The target here is a MaoC-like domain-containing protein from bacteria, and the binder is an antibody Fv, a heavy chain (H:) paired with a light chain (L:). Residues are numbered straight along each chain, and a residue with no prefix belongs to the target.

Target sequence: MASSLDAPKAVGFTDTLYFEDVPLQSVFTSSGRTITEADVTTFAGLSGDYNMLHVDEEFASQTPFGGRIAHGLLILSIASGLTTRLPVLTALQPSLLGMTSVSCSWPAPTKIGDTIRVDLTFESAKLTRSGSRGIVTERRVALNQAGAVVLDSQWELLVARRPENRP

Starting design, heavy then light chain: VH: QVQLQQSGPEVVKPGASVKMSCKASGYTFTDEYMHWVRQKPGQGLDWIGYIYPKNGDTDYDEKFKGKATLTSDTSTSTAYMELSSLRSEDTAVYYCARVDTKEKFISGFGYWGQGTLVTVSS VL: DIVMTQSPDSLAVSLGERVTMNCKSSQSLRLLPYLPDVLAWYQQKPGQSPKLLIYWGSTRASGVPDRFSGSGSGTDFTLTISSVQAEDVAVYYCQQDKGDITFGGGTKLEIK

How does the starting design sit? It covers a surface rich in arginine. The strand residues L97, G98, M99 and L127 offer greasy or flat ground, while R129, R133, R161 and R166 bring positive charge and E164 a lone negative one. H:Y33, H:W47 and H:Y50 lie against R129, H:D59 forms a salt bridge with it, and H:R98 pairs with E164. On the light chain, L:D97 holds R133 while L:L31, L:L32 and L:L35 cover the strands. Nothing here has been tested at the bench: the structures and the verdicts on binding all come out of a computer model.

What do the swaps H:H35E and L:L31F do to predicted binding? They weaken it greatly. In the parent, H:H35 hydrogen-bonds through its side chain to the backbone of S130, and L:L31 packs against R133 and L158. The model gives no trustworthy placement for the new side chains, so the contacts can't say which swap does the harm. The parent stays.

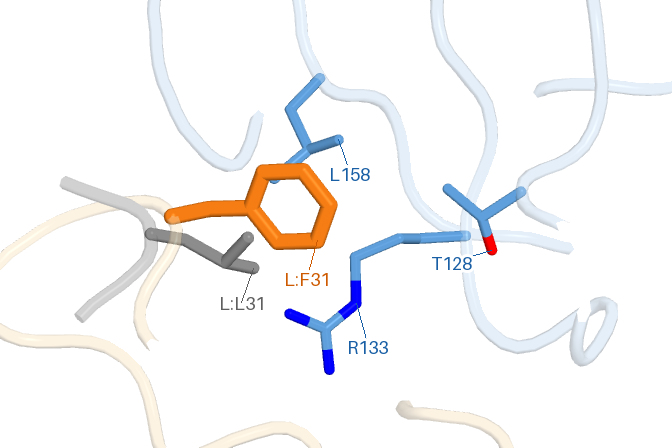
L:L31F near target residues T128, R133 and L158, with the old side chain in gray, the new one in orange and the target in blue. These views use one predicted model apiece and draw its polar contacts as dashes; a bond that most other predictions lack is treated as absent in the text.

Would you kindly say whether the design with H:S107T and H:G108K is predicted to bind more tightly or more loosely than the parent? Far more loosely, unfortunately. H:S107 only grazes S132, and H:G108 has no lasting contact with the target, so little is lost directly. With no reliable pose to read, one guess is that this heavy-chain loop has no room for lysine's bulk where glycine was. The parent is unchanged.

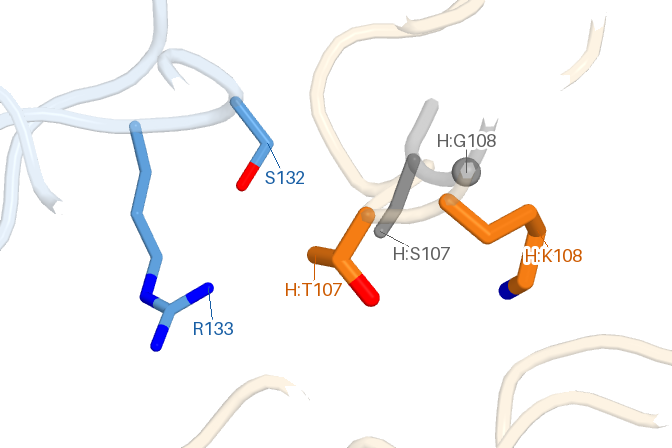
H:S107T and H:G108K beside target residues S132 and R133.

Claim: the design with H:Y33K and H:F105L is a better predicted binder than the parent. Agree or disagree? Disagree; the prediction is about equal. H:Y33 packs on L127, R129, S130 and G131. Lysine keeps only L127, but its side chain hydrogen-bonds to the backbone of T128 and R129. H:L105 merely brushes L97, where phenylalanine packed. H:Y52 gains packing on L127, while H:Y60 loses its backbone hydrogen bond to R129. Gains and losses may simply cancel. Neither swap is kept.

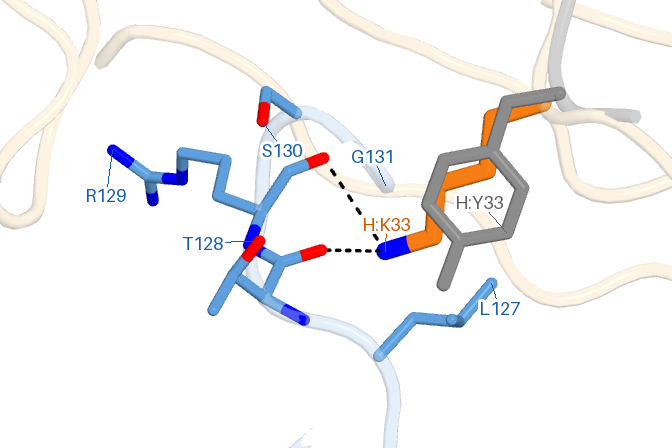
H:Y33K with target residues L127, T128, R129, S130 and G131.

What do H:Y33A and H:F105T do together? They are predicted to weaken binding greatly. Both positions give up an aromatic ring: H:Y33 over L127 to G131, and H:F105 on L97. Alanine and threonine are much smaller, so lost packing is a fair inference, though the model shows no dependable pose to confirm it. The parent stands.

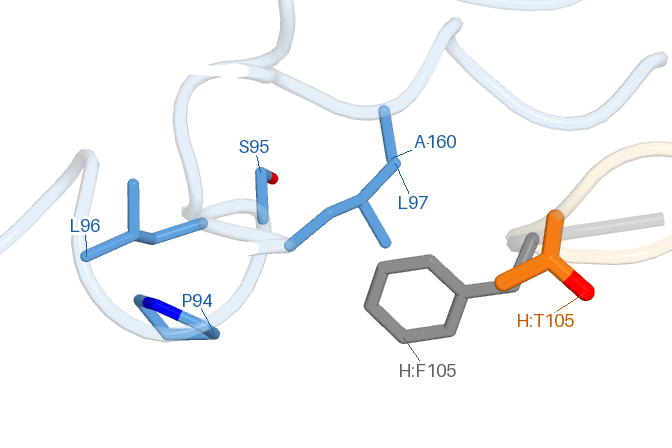
H:F105T near target residues P94, S95, L96, L97 and A160.

And H:Y33I with L:L31W: does the model expect tighter or looser binding than the parent's? Much looser. Isoleucine is greasy but lacks tyrosine's ring and hydroxyl, and tryptophan is far bulkier than the leucine that rests on R133 and L158. Either change could be at fault, and no confident placement separates them. Again the parent is kept.

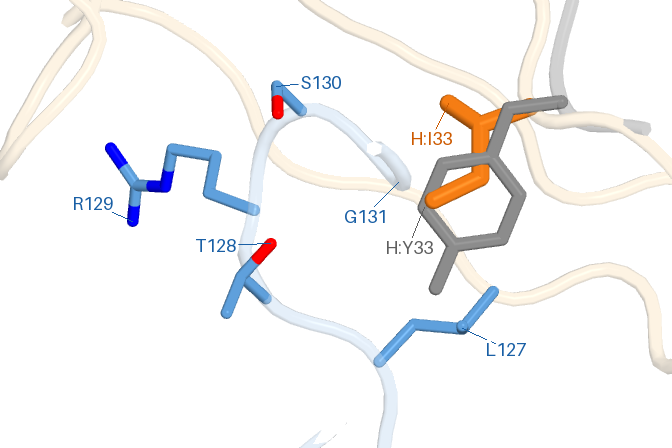
H:Y33I facing target residues L127, T128, R129, S130 and G131.

Claim: H:T101S, H:F105W and L:D97N make a better predicted binder. Agree? Disagree; it is predicted to be far worse. In the parent, H:T101 hydrogen-bonds to E164 through both backbone and side chain, H:F105 packs on L97, and L:D97 makes a salt bridge with R133. Asparagine has no charge, so that salt bridge cannot form, which may be part of the loss. The new pose is too uncertain to share out blame, and the parent remains.

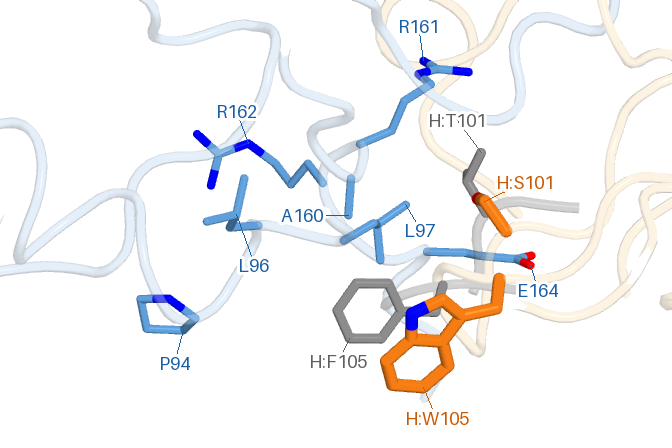
H:F105W and H:T101S around target residues P94, L96, L97, A160, R161, R162 and E164.

What do L:W56Y and L:I101R do to predicted binding? They weaken it greatly. L:W56 has no steady contact with the target, but L:I101 packs on R129 and S130. Arginine there would set positive charge beside the target's own arginine, a likely source of repulsion, although the model's pose is not firm enough to show it. The parent carries on.

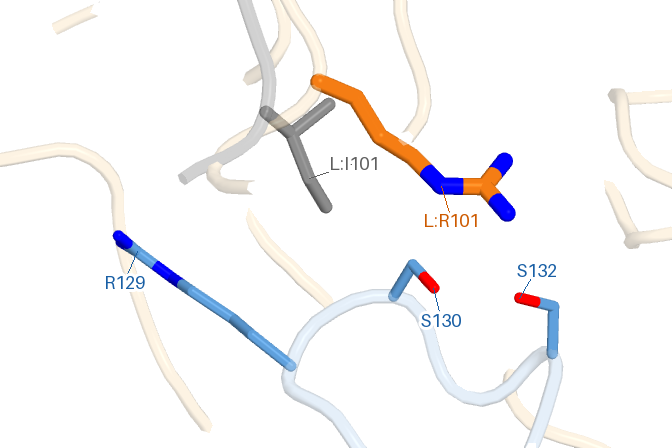
L:I101R near target residues R129, S130 and S132.

Now H:E32Q with H:V99I: would this design be predicted to hold the target more tightly or more loosely? More tightly than the parent. H:E32 has a salt bridge with R161 but also sits near E164, which carries the same negative charge. Glutamine keeps a hydrogen bond to R161 and, being neutral, probably eases that repulsion. H:I99 packs on S130, G131 and S132, where valine reached only S130. L:I101 loses its packing on R129. The two swaps can't be credited separately, but both are carried forward, and this design becomes the parent.

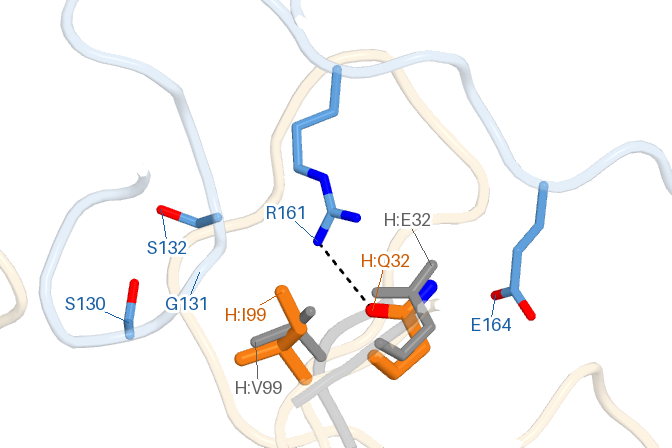
H:V99I and H:E32Q among target residues S130, G131, S132, R161 and E164.

Claim: putting H:Q32E, H:Y33K and H:I99P into the new parent improves it. Agree or disagree? Disagree; it is predicted to bind worse. Glutamate regains its salt bridge with R161 and its awkward closeness to E164. Lysine again trades ring packing for hydrogen bonds to the backbone of T128 and R129, and H:Y60 loses its bond to R129. H:P99 only skims S130 and G131, probably because proline is smaller than isoleucine. H:K102 newly packs on E164. The three are not separated, and none is kept.

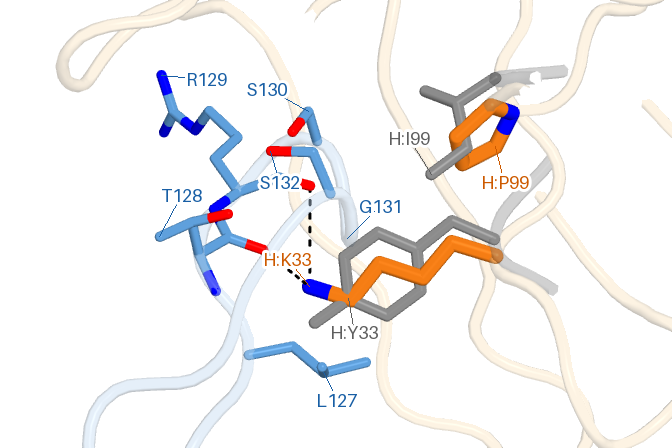
H:Y33K and H:I99P with target residues L127, T128, R129, S130, G131 and S132.

What do H:K102S, H:F105L and H:I106G do? They are predicted to strengthen binding. H:K102 barely meets P163, E164 and R166, while serine hydrogen-bonds to R166 and packs on it. Taking a positive lysine away from a positive arginine plausibly helps. H:L105 touches L97 and R133 more lightly than phenylalanine did, and H:G106, like isoleucine before it, only grazes S132. H:T101 swaps its side-chain bond to E164 for one from its backbone. The credit belongs to the trio, which joins H:E32Q and H:V99I in the new parent.

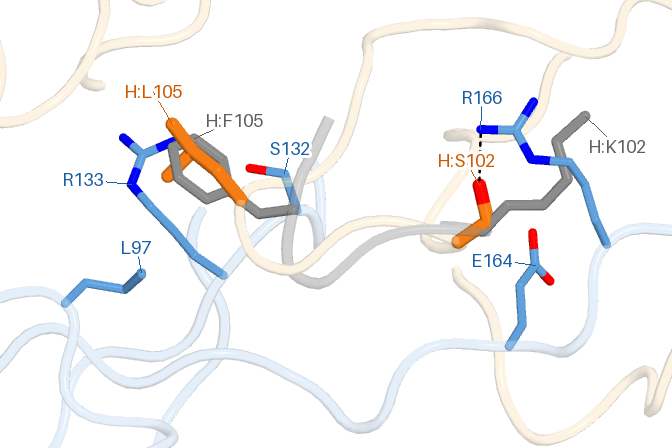
H:F105L and H:K102S near target residues L97, S132, R133, E164 and R166.

Is the design with H:L105P, L:S62R and L:D97G predicted to bind more tightly or more loosely than this parent? Far more loosely. L:S62 has no steady contact with the target. L:D97, though, hydrogen-bonds to S130 and S132 and forms a salt bridge with R133, and glycine has no side chain to do either. That loss is a reasonable suspect, but proline arrives too, and the pose can't be trusted. The parent stays.

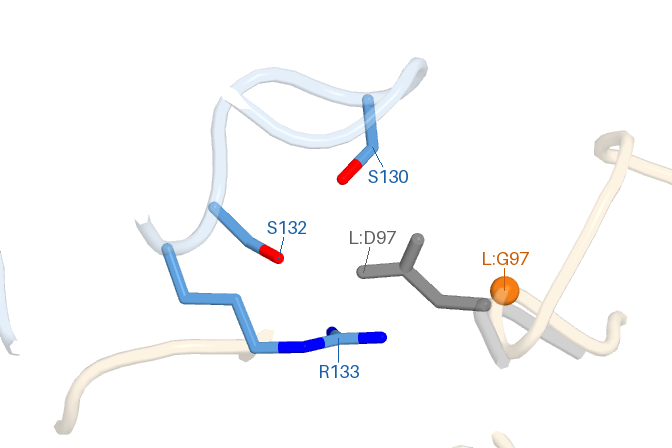
L:D97G, laid onto the earlier design's pose, beside target residues S130, S132 and R133.

Claim: H:T101Y with L:V38D is a better predicted binder. Agree? Disagree; it is predicted to be far worse, even though the contacts look respectable. H:Y101 hydrogen-bonds to the backbone of S132, packs on S132 and R161, and keeps a backbone pairing with E164. L:D38 gains a salt bridge with R133, but L:D97 loses its own, so two acids may be competing for one arginine. That hardly accounts for so large a drop, and the contacts leave the rest unexplained. The parent is kept.

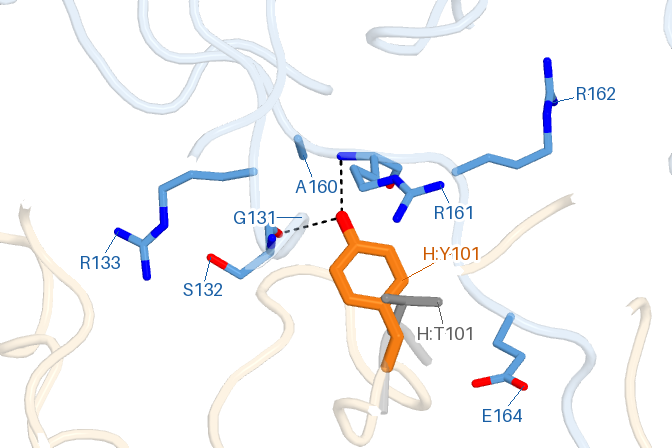
H:T101Y among target residues G131, S132, R133, A160, R161, R162 and E164.

What do H:Q32E, H:S102K and H:L105F do? They are predicted to weaken binding. H:E32 forms a salt bridge with R161, and H:F105 packs on L97 and R133, yet H:K102 loses serine's hydrogen bond to R166 and only skims P163, E164 and P167. Like charges on lysine and R166 may explain that loss. H:T101 and H:K104 gain hydrogen bonds to E164 and R161, but H:Y52 comes off L127. The parent keeps Q, S and L at these positions.

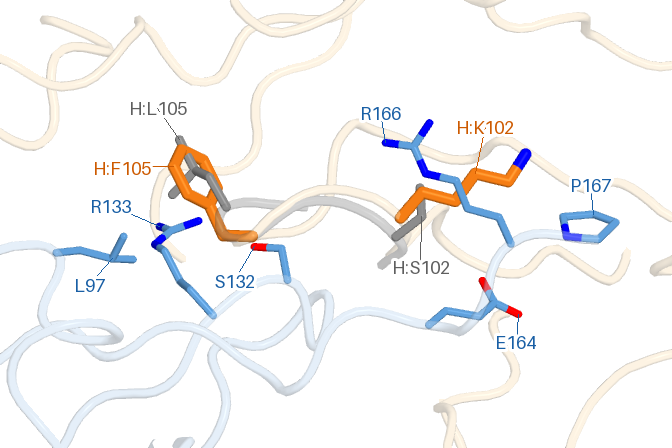
H:L105F and H:S102K near target residues L97, S132, R133, E164, R166 and P167.

With H:Y111L and L:L32Y, does the model expect a tighter or looser hold than the parent's? Looser. H:Y111 just grazes E164, and leucine doesn't reach the target at all. L:Y32 still packs on G98 and T100 and adds M99, so the light-chain contacts look no poorer. H:T101 loses its backbone hydrogen bond to E164, perhaps part of the cost. The parent remains.

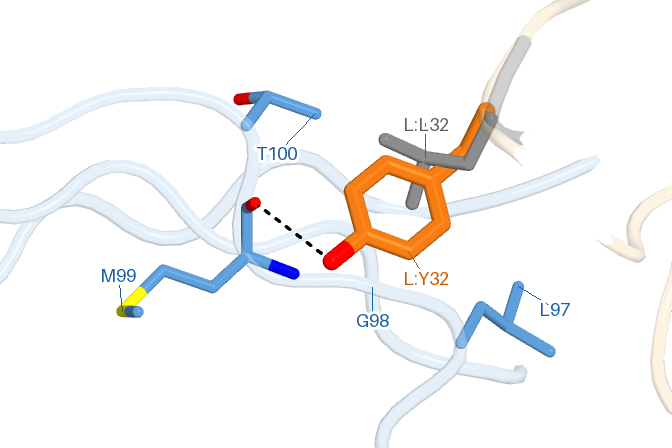
L:L32Y over target residues L97, G98, M99 and T100.

Claim: H:Q32G with L:L35F beats the parent. Agree or disagree? Disagree; it is predicted to bind far worse. Glycine has no side chain, so the hydrogen bond from H:Q32 to R161 must go. L:L35 only lightly touches L97 and L158, and a larger ring may not fit there. No reliable pose decides between them, and the parent holds.

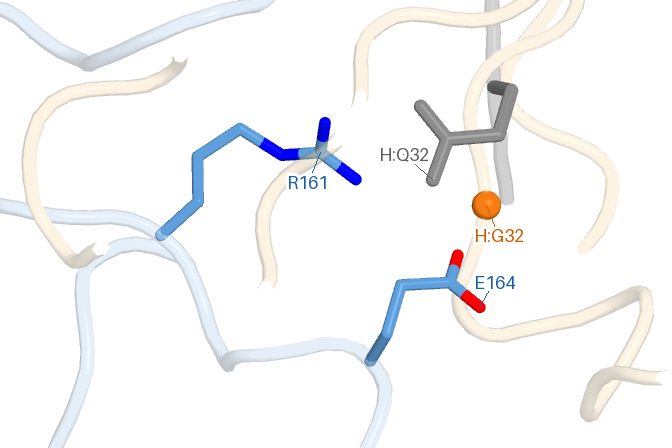
H:Q32G facing target residues R161 and E164.

What do H:Y52H, H:R98F and L:L35F do to predicted binding? They weaken it greatly. H:Y52 packs on L127, and H:R98 forms a salt bridge with E164. Phenylalanine carries no charge, so that bridge is lost, a likely cost. Without a dependable pose, the three can't be told apart, and the parent is retained.

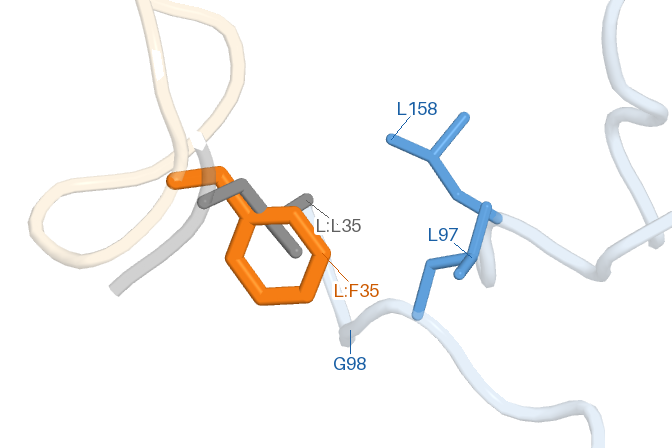
L:L35F near target residues L97, G98 and L158.

The best design overall is therefore the one carrying H:E32Q, H:V99I, H:K102S, H:F105L and H:I106G. It is predicted to bind far more tightly than the start, with moderate confidence in its modelled interface.

Best design, heavy then light chain: VH: QVQLQQSGPEVVKPGASVKMSCKASGYTFTDQYMHWVRQKPGQGLDWIGYIYPKNGDTDYDEKFKGKATLTSDTSTSTAYMELSSLRSEDTAVYYCARIDTSEKLGSGFGYWGQGTLVTVSS VL: DIVMTQSPDSLAVSLGERVTMNCKSSQSLRLLPYLPDVLAWYQQKPGQSPKLLIYWGSTRASGVPDRFSGSGSGTDFTLTISSVQAEDVAVYYCQQDKGDITFGGGTKLEIK

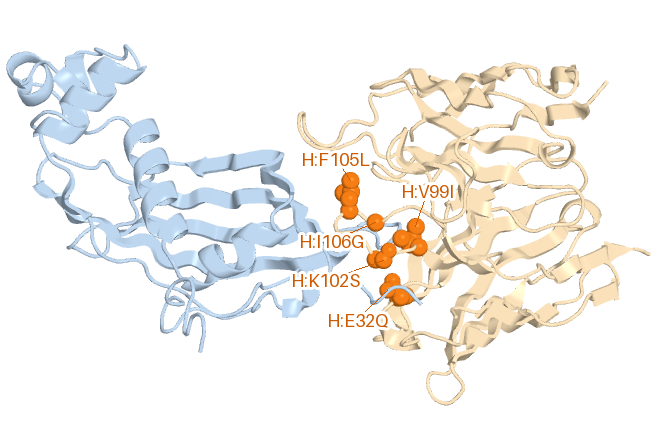
The whole complex, target in pale blue and binder in pale orange, with the side chains that differ from the start shown as orange spheres.

So what does this target want from a binder? The predictions favor matching its charges one by one. Near R161 and E164, a neutral hydrogen-bonding side chain at H:32 looks best: glutamine sits in the best design, and the designs with glutamate or glycine there fall behind, always with other swaps alongside. Facing R166, small, polar serine at H:102 looks preferable to lysine. Keep an acid at L:97 for R133 and a base at H:98 for E164, and avoid positive charge at L:101, though each of those warnings comes from mixed swaps.

For packing, branched isoleucine suits H:99 better than proline seems to. Tyrosine is the safe choice at H:33: lysine once comes out level, while alanine and isoleucine appear only in much weaker designs. H:105 accepts leucine, and designs with threonine, tryptophan or proline there do badly. At L:31 and L:35, leucine is the cautious choice over larger rings, and threonine is likewise at H:101, but no swap at these three was tried alone.